# Binding the Exposed Strands and N-Terminus of a FeoA-like Domain

The target is the ferrous iron transporter FeoA-like domain-containing protein from Hyphomicrobiaceae. The binder is an antibody Fv, a paired heavy and light chain. The site poses a mixed chemical problem: nonpolar Phe33, Val38, Val76 and Pro77 lie among charged Lys18, Arg30, Lys41 and Glu82, beside a glycine-rich N-terminal stretch that offers much backbone and little side chain. A binder must bury the greasy parts while satisfying the polar ones.

All structures and binding verdicts here are computed, not measured in a laboratory. Residues are numbered sequentially along each chain, not by an antibody scheme.

Target: MSAGGLPLAMAGTDERVKVVAVSGDQNDQRRLFDLGIVVGKELTVTQRQTDGRMVVALGDLRLALGVGVTRKILVVPVSDVETR

Starting binder, the first baseline: VH: QVQLQQSDAELVKPGASVKISCKASGYFFLQYLYHWAKQKPEQGLEWIGYIGPYKGDTKYNEKFKGKATLTADKSSSTAYMQLNSLTSEDSAVYFCKRDLPDHWGQGTTLTVSS VL: DIQMTQSPASLSVSVGETVTITCRASENIKKYLAWYQQKQGKSPQLLVYAADELEDGVPSRFSGSGSGTQYSLKINSLQSEDFGSYYCQHALYPPWTFGGGTRLEIK

Backbone model:
Amino acid sequence: MSAGGLPLAMAGTDERVKVVAVSGDQNDQRRLFDLGIVVGKELTVTQRQTDGRMVVALGDLRLALGVGVTRKILVVPVSDVETR
Amino acid sequence: QVQLQQSDAELVKPGASVKISCKASGYFFLQYLYHWAKQKPEQGLEWIGYIGPYKGDTKYNEKFKGKATLTADKSSSTAYMQLNSLTSEDSAVYFCKRDLPDHWGQGTTLTVSS
Amino acid sequence: DIQMTQSPASLSVSVGETVTITCRASENIKKYLAWYQQKQGKSPQLLVYAADELEDGVPSRFSGSGSGTQYSLKINSLQSEDFGSYYCQHALYPPWTFGGGTRLEIK
């Protein structure tokens, strides 16, 4: 049983991660869902700023995420074995 | 109110199958993973696996592959776990939960008795 | 698989004491660790995630710490409602295994 993801804001550049939770209220969860950030999806951090702003890759899609959002998305790492 | 309501306790014979339900209400069902765990009396917890209900993606602990099957029904906001070929070793309390914010079902007691 | 070694297995303490429970992971789990409390006959409840983040509604007398392979849950000024079992769980790579648990009893 895992509630142990880390905020996406803590992920490093080029890290592949899986979204395991989206904190925040129901409006935040629906908004992120509509953008394609769905629990279970994998993403890669392609750029990050020291303040926690990020660009992530969701397959072919690139999304710029603000600090408020990157703190609300909880992720776990994806290993090469698990991606197979 | 956020709720995860699990199905009632089961008393079954060896060799049978059981399907435990976990009905969510009061929140956006599709934006959570639903995990399952096993707890035998006076023993620790074992992680069984999870399901993401939007795409139906699953991940299993290898120990439970072939024993447990996880499914979800989007229209009823319900996650399910089927346990097959039951033996006395399967007698336990089974929990479902969503991840953050943390919320657990009340548990479903399974007793496999000849 | 990553193994979690939790200690102590049980502990008898008095109300008002400070308690520390530890978990050691078989490899670096990079703060992907949660702590749960389970009272007799009840479901577990999350206390701490990400090694040191307190879940909403959890009293501030609980705190998590650690990095790498060594993690701790500290309970300051133990209250009567804190007795029960405690489990750690890692969340790095599946299977997301639990520690063996710590039963906290009234002395």
């Amino acid at each position: 049983m895992s509630a142990g993801g880390l905020p996406l804001a803590m992920a490093g550049t080029d890290e592949r991660v899986k979204v395991v939770a989206v904190s925040g209220d129901q409006n935040d969860q629906r908004r992120l869902f509509d953008l394609g950030i769905v629990v279970g999806k994998e993403l890669t951090v392609t750029q990050r700023q020291t303040d926690g702003r990020m660009v992530v890759a969701l397959g072919d899609l690139r999304l710029a995420l603000g600090v408020g959002v990157t703190r609300k998305i909880l992720v776990v790492p994806v290993s090469d074995v698990e991606t197979r | 109110q956020v709720q995860l309501q699990q199905s009632d306790a089961e008393l079954v014979k060896p060799g049978a199958s059981v399907k435990i339900s976990c009905k969510a209400s009061g929140y956006f069902f599709l934006q959570y993973l639903y995990h399952w765990a096993k707890q035998k009396p006076e023993q620790g917890l074992e992680w069984i696996g999870y399901i993401g209900p939007y795409k139906g993606d699953t991940k299993y602990n290898e120990k439970f592959k072939g024993k447990a099957t996880l499914t979800a029904d989007k229209s009823s906001s319900t996650a399910y776990m089927q346990l097959n070929s039951l033996t006395s070793e399967d007698s336990a309390v089974y929990f479902c939960k969503r991840d953050l914010p943390d919320h657990w079902g009340q548990g479903t007691t399974l007793t496999v008795s000849s | 698989d990553i193994q979690m070694t939790q200690s102590p297995a049980s502990l008898s303490v008095s109300v008002g004491e400070t308690v520390t429970i530890t978990c050691r992971a078989s490899e670096n789990i990079k703060k992907y660790l949660a702590w749960y409390q389970q009272k007799q006959g009840k479901s577990p409840q999350l206390l701490v995630y990400a090694a040191d983040e307190l879940e909403d509604g959890v009293p501030s007398r609980f705190s998590g710490s650690g990095s790498g392979t060594q993690y701790s849950l500290k309970i300051n000024s133990l209250q009567s409602e804190d007795f029960g079992s405690y489990y750690c769980q890692h969340a790095l790579y599946p299977p997301w295994t639990f520690g063996g648990g710590t039963r906290l009893e009234i002395k």

## Heavy-chain CDR1 and the light-chain tyrosines

Problem: Heavy-chain Tyr32 hydrogen-bonds to target Gln29. Light-chain Tyr32 packs against target Gly5, Leu6, Val76 and Pro77, and light-chain Tyr93 against Pro77, Ser79 and Glu82. Does combining heavy-chain Y32G with light-chain Y32F/Y93D weaken or strengthen the predicted grip?

Solution: It weakens it, by prediction, and the baseline stands. The new side chains have no reliably modelled positions. One plausible factor is Asp93, which puts a small charged group where an aromatic ring covered Pro77.

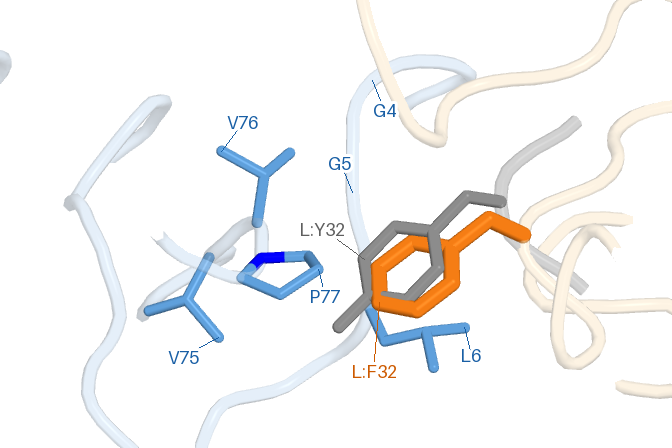
Close-up of light-chain Y32F, with the old side chain gray, the new one orange and target residues including Gly5, Leu6, Val76 and Pro77 blue. Each close-up shows one of several predicted models, with close polar atoms joined by dashes; only those that persist from model to model count as bonds in the text.

Problem: Heavy-chain Phe28 packs on target Gln29, Arg30 and Phe33. Heavy-chain Gln31 uses its side chain to hydrogen-bond to the backbone of Gln29, Ile37 and Val39, while heavy-chain Tyr54 covers Phe33 and Val38. Would heavy-chain F28Y/Q31I/Y54W count as an affinity-maturing change?

Solution: No, it is predicted to erode affinity severely, so the baseline is kept. The new contacts cannot be read with confidence. Ile31 has no polar side-chain group to replace glutamine's hydrogen bonds, which probably contributes.

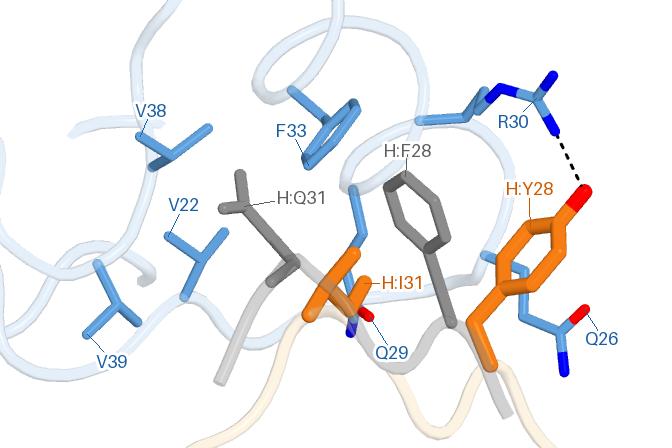
Close-up of heavy-chain Q31I and F28Y near target Gln29, Arg30, Phe33 and Val39.

Problem: This step returns to heavy-chain Gln31 with Q31F, and adds light-chain Y32V/A91H. Light-chain Ala91 packs on target Gly4; light-chain Tyr32 has the contacts described above. Which is predicted to bind more tightly, the variant or the baseline?

Solution: The baseline, by a wide predicted margin, and it remains in place. Again the altered residues lack a trustworthy pose. Phenylalanine is nonpolar, so it likely forfeits the side-chain hydrogen bonds that Gln31 makes to the target backbone.

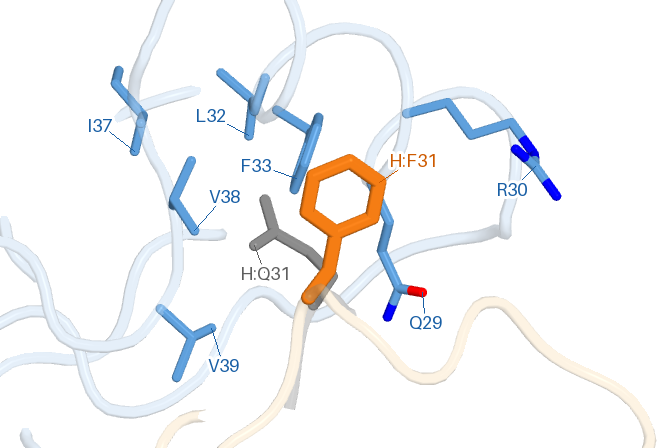
Close-up of heavy-chain Q31F, the variant laid onto the earlier design's pose, near target Gln29, Phe33, Ile37 and Val39.

Problem: Heavy-chain Asp57 only grazes target Gly40, and light-chain Leu92 packs on Pro77. Is the variant combining heavy-chain D57E with light-chain Y32L/L92Y predicted to bind less or more avidly than the baseline?

Solution: Far less avidly, according to the model, and the baseline is unchanged. No dependable contacts are available for the replacements. Leu32 is nonpolar but lacks the aromatic ring of Tyr32, a possible reason for the loss, though the three mutations are not separated.

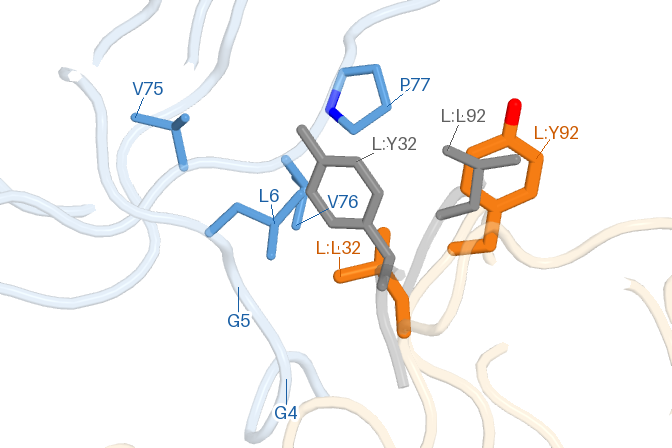
Close-up of light-chain Y32L and L92Y near target Gly5, Leu6, Val76 and Pro77.

Problem: Heavy-chain Lys59 lies at the edge, just reaching target Glu82. Light-chain Gln89 packs on Met1, and its side chain hydrogen-bonds to the backbone of Met1 and Ser2. Do heavy-chain Q31H/K59R and light-chain Q89D together weaken or strengthen the predicted grip?

Solution: They weaken it greatly in the prediction, and the baseline holds. The new side chains are not placed reliably. Both Q31H and Q89D remove an amide that bonds to target backbone, which may explain part of the drop.

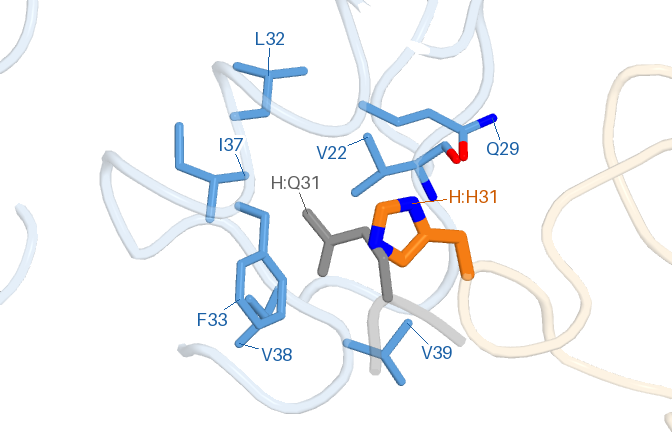
Close-up of heavy-chain Q31H near target Gln29, Phe33, Ile37 and Val39.

## The light-chain CDR2 edge and the heavy-chain loops

Problem: Heavy-chain Tyr27 makes only slight contact with target Gln26, and light-chain Glu53 has no steady partner. Would heavy-chain Y27I with light-chain E53R be considered affinity-maturing?

Solution: Yes, it is predicted to improve affinity, and both mutations enter the new baseline. Arg53 now packs on target Pro7, while Ile27 finds no steady contact. Elsewhere, heavy-chain Tyr54 gains packing on Lys41, and heavy-chain Lys55 no longer sits close to that like-charged lysine. Easing this repulsion may help, but neither mutation can be credited alone.

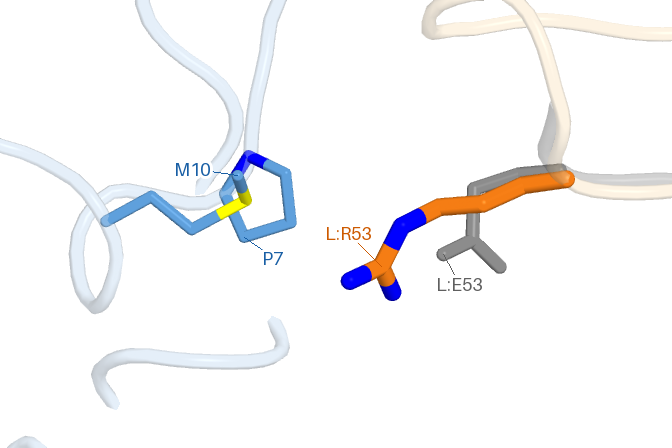
Close-up of light-chain E53R near target Pro7 and Met10.

Problem: Heavy-chain Tyr54 now packs on target Phe33, Val38 and Lys41, and heavy-chain Asp99 packs on and hydrogen-bonds to Ser2. Compare the variant carrying heavy-chain Y54R/D99Q and light-chain Y32L with the baseline: which has the tighter predicted hold?

Solution: The baseline does, by a large computed difference, and it carries on. The replacements' contacts are too uncertain to interpret. Arg54 would bring positive charge towards Lys41 in place of an aromatic ring, a likely handicap.

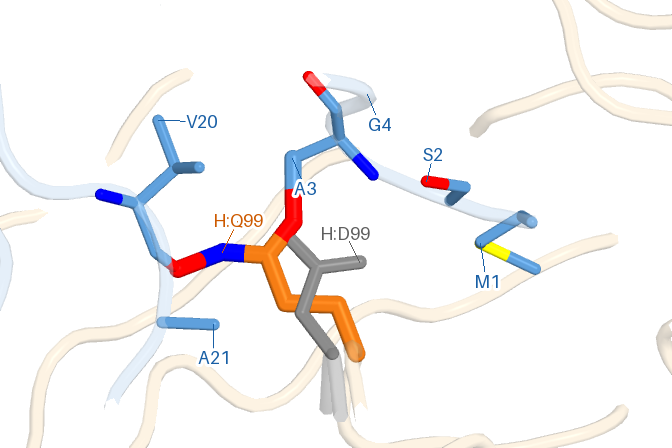
Close-up of heavy-chain D99Q near target Met1, Ser2, Gly4 and Val20.

Problem: Heavy-chain Tyr50 just brushes target Lys18, while light-chain Tyr93 packs on Pro77 and Ser79. Is heavy-chain Y50W with light-chain Y32D/Y93R predicted to bind less or more avidly?

Solution: Much less avidly, by prediction, leaving the baseline as it was. The new poses are unreliable. Asp32 probably suits the nonpolar surface of Leu6, Val76 and Pro77 poorly because it is charged.

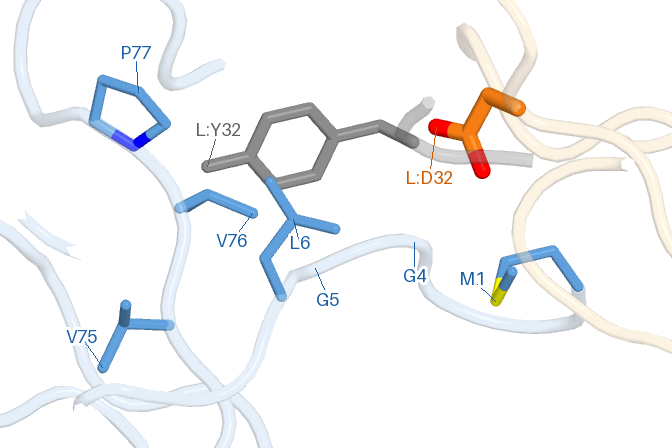
Close-up of light-chain Y32D near target Gly5, Leu6, Val76 and Pro77.

## Heavy-chain CDR3 beside the N-terminus

Problem: Heavy-chain Leu100 packs on target Ala21 and Leu74, heavy-chain Tyr32 still bonds to Gln29, and light-chain Leu92 still packs on Pro77. Does heavy-chain Y32S/L100G with light-chain L92Y weaken or strengthen the modelled grip?

Solution: It strengthens it, by prediction, and all three mutations join the baseline. Gly100 forms backbone hydrogen bonds to Met1 and Gln29. Ser32 only grazes Val39, and Tyr92 keeps the Pro77 contact. Heavy-chain Arg98 also gains a hydrogen bond to Gln29. These polar contacts may offset the lost side-chain packing, but the mutations' effects are not isolated.

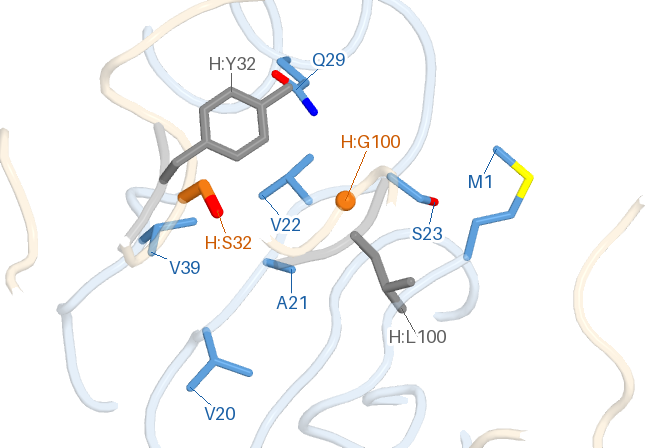
Close-up of heavy-chain L100G and Y32S near target Met1, Ala21, Gln29 and Val39.

Problem: Heavy-chain Asp57 now forms a salt bridge with target Lys18, and heavy-chain Tyr54 packs on Phe33 and Val38. Would heavy-chain Y54N/D57E with light-chain Y32L be an affinity-maturing change?

Solution: No, affinity is predicted to fall, and the baseline stays. The whole pose shifts: Asn54 keeps Phe33 but loses Val38, Glu57 has no steady contact, and Leu32 reaches only Gly4. Losing two aromatic side chains plausibly costs nonpolar contact.

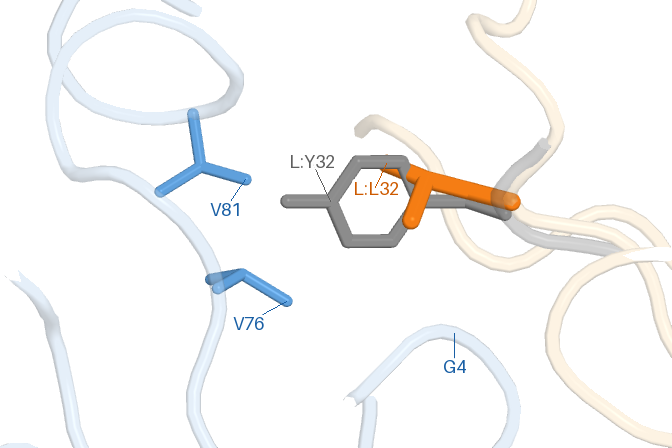
Close-up of light-chain Y32L, the old binder laid onto the new pose, near target Gly4, Val76 and Val81.

Problem: Heavy-chain Gly100 holds Met1 and Gln29 through its backbone, heavy-chain Tyr50 brushes Lys18, and light-chain Ala34 packs on Ala3. Between the heavy-chain Y50W/G100N plus light-chain A34L variant and the baseline, which is predicted to bind more tightly?

Solution: The baseline, by a large predicted margin, so it is retained. Yet Asn100 gains packing on Met1, Ala21, Val22 and Ser23, Trp50 packs on Lys18, and Leu34 moves to Gly4. Heavy-chain Asp99 loses its contacts with Ser2 and Ala3. The contact changes alone do not explain so large a fall.

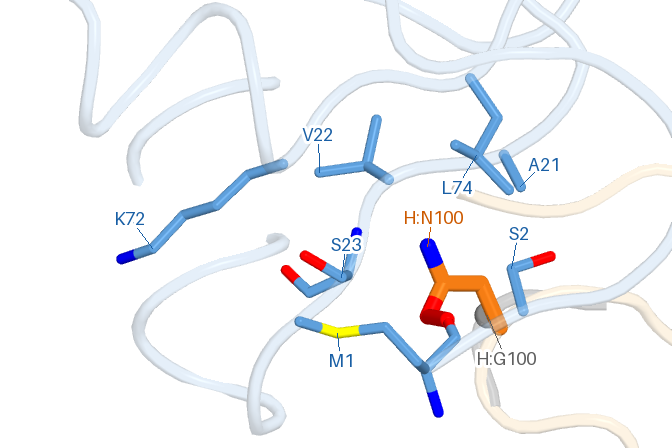
Close-up of heavy-chain G100N near target Met1, Ala21, Val22 and Ser23.

Problem: Light-chain Tyr32 packs on target Gly5, Leu6, Val76 and Pro77, with Ala91 beside it on Gly4. Is light-chain Y32L/A91S predicted to bind less or more avidly than the baseline?

Solution: Less avidly, the model suggests, and the baseline is not replaced. Leu32 keeps Gly5, Leu6 and Pro77 but loses Val76; Ser91 makes only loose contacts. The smaller reach of leucine is a possible cause, though this pair does not isolate it.

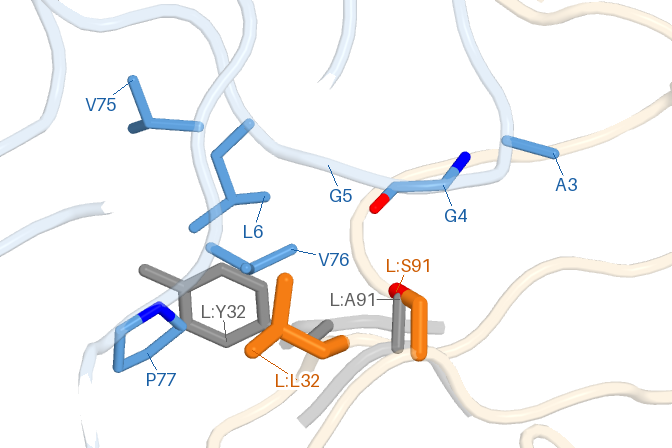
Close-up of light-chain Y32L and A91S near target Gly4, Gly5, Val76 and Pro77.

Problem: Heavy-chain Phe28 packs on target Gln29, Arg30 and Phe33, heavy-chain Asp102 lightly touches Met1, and light-chain Tyr93 packs on Pro77, Val78 and Ser79. Do heavy-chain F28R/D102F and light-chain Y93R weaken or strengthen the predicted grip?

Solution: They weaken it heavily, by prediction, and the baseline survives. Arg28 merely grazes Gln29, and Arg93 merely grazes Glu82. Phe102 does gain packing on Ala3 and a backbone hydrogen bond with Met1. Arg28 is probably unfavorable near like-charged Arg30.

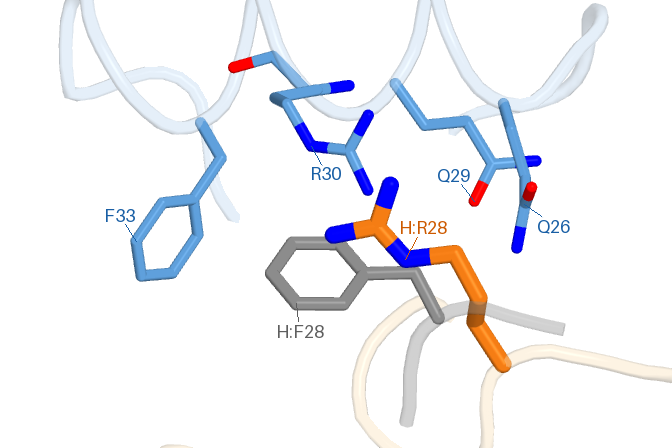
Close-up of heavy-chain F28R near target Gln26, Gln29, Arg30 and Phe33.

## Heavy-chain CDR2 and the glycine-rich stretch

Problem: Heavy-chain Gly52 has no steady target contact, heavy-chain Asp57 pairs with Lys18, and light-chain Ala91 packs on Gly4. Would heavy-chain G52N/D57E with light-chain A91S be considered affinity-maturing?

Solution: Yes, affinity is predicted to improve, and all three mutations become part of the baseline. The side chains of Asn52 and Ser91 hydrogen-bond to the backbone of Val39 and Gly5, respectively. Glu57 preserves the salt bridge. Added polar contact with exposed backbone is a reasonable explanation, shared among the mutations.

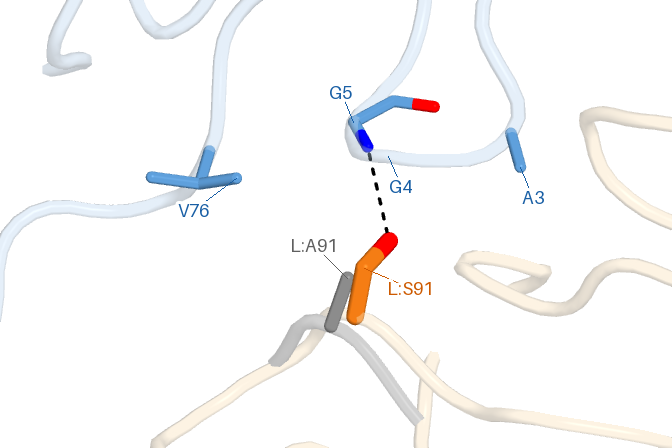
Close-up of light-chain A91S near target Ala3, Gly4, Gly5 and Val76.

Problem: Heavy-chain Asp99 packs on target Gly4 and uses its backbone to hydrogen-bond to Ser2. Compare the heavy-chain D99Q/light-chain Y32L variant with the baseline: which is expected to bind more tightly?

Solution: The baseline, by a wide predicted margin, so it remains. Gln99 bonds to the Gly4 backbone and packs on Gly4 and Val20, but Leu32 retains only Gly5 and Leu6. The lost contact with Val76 and Pro77 may outweigh the gains.

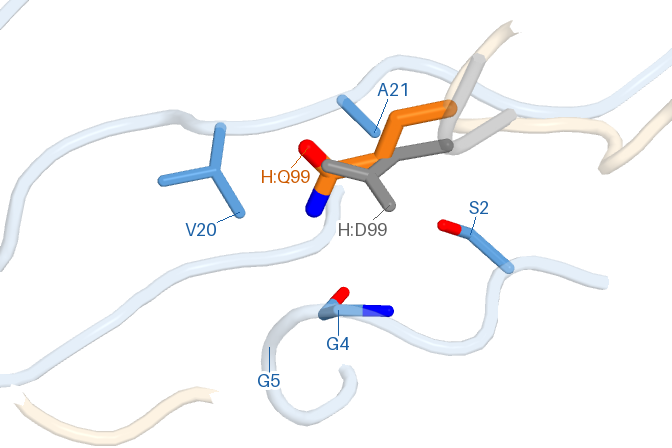
Close-up of heavy-chain D99Q near target Ser2, Gly4, Val20 and Ala21.

## The complete interface

The overall best is the baseline that carries heavy-chain Y27I/Y32S/G52N/D57E/L100G and light-chain E53R/A91S/L92Y. It is predicted to bind far better than the starting design.

Final binder: VH: QVQLQQSDAELVKPGASVKISCKASGIFFLQSLYHWAKQKPEQGLEWIGYINPYKGETKYNEKFKGKATLTADKSSSTAYMQLNSLTSEDSAVYFCKRDGPDHWGQGTTLTVSS VL: DIQMTQSPASLSVSVGETVTITCRASENIKKYLAWYQQKQGKSPQLLVYAADRLEDGVPSRFSGSGSGTQYSLKINSLQSEDFGSYYCQHSYYPPWTFGGGTRLEIK

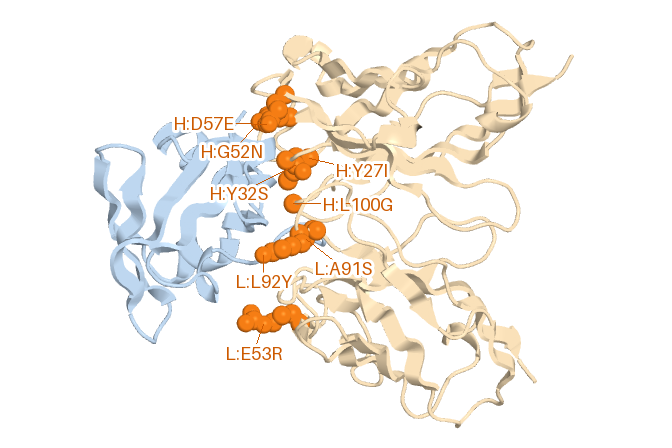
The whole final complex, with the target pale blue, the binder pale orange and side chains that differ from the start shown as orange spheres.

## What this target wants from a binder

The predictions favor aromatic side chains at heavy-chain 28 and 54, facing Phe33 and its neighbors, and at light-chain 32 and 93, facing Val76 and Pro77. Every tested replacement at these positions falls in a losing combination, including the aromatic swaps F28Y, Y54W and Y32F, so an aromatic ring alone may not be enough. Light-chain Tyr92 is compatible with the best design.

Heavy-chain Gln31 appears valuable for its side-chain hydrogen bonds to strand and loop backbone; isoleucine, phenylalanine and histidine all accompany large predicted losses. Small polar residues fit at heavy-chain 52 and light-chain 91, although A91S appears in both a losing and a winning combination. An acidic residue at heavy-chain 57 can pair with Lys18, but glutamate's success depends on the surrounding pose. Glycine at heavy-chain 100 suits close backbone contact.

The predictions advise against positive charge near Arg30 or Lys41, and against charged side chains over the Val76 and Pro77 surface. Because every step combines mutations, these are preferences to test, not proven rules for single residues.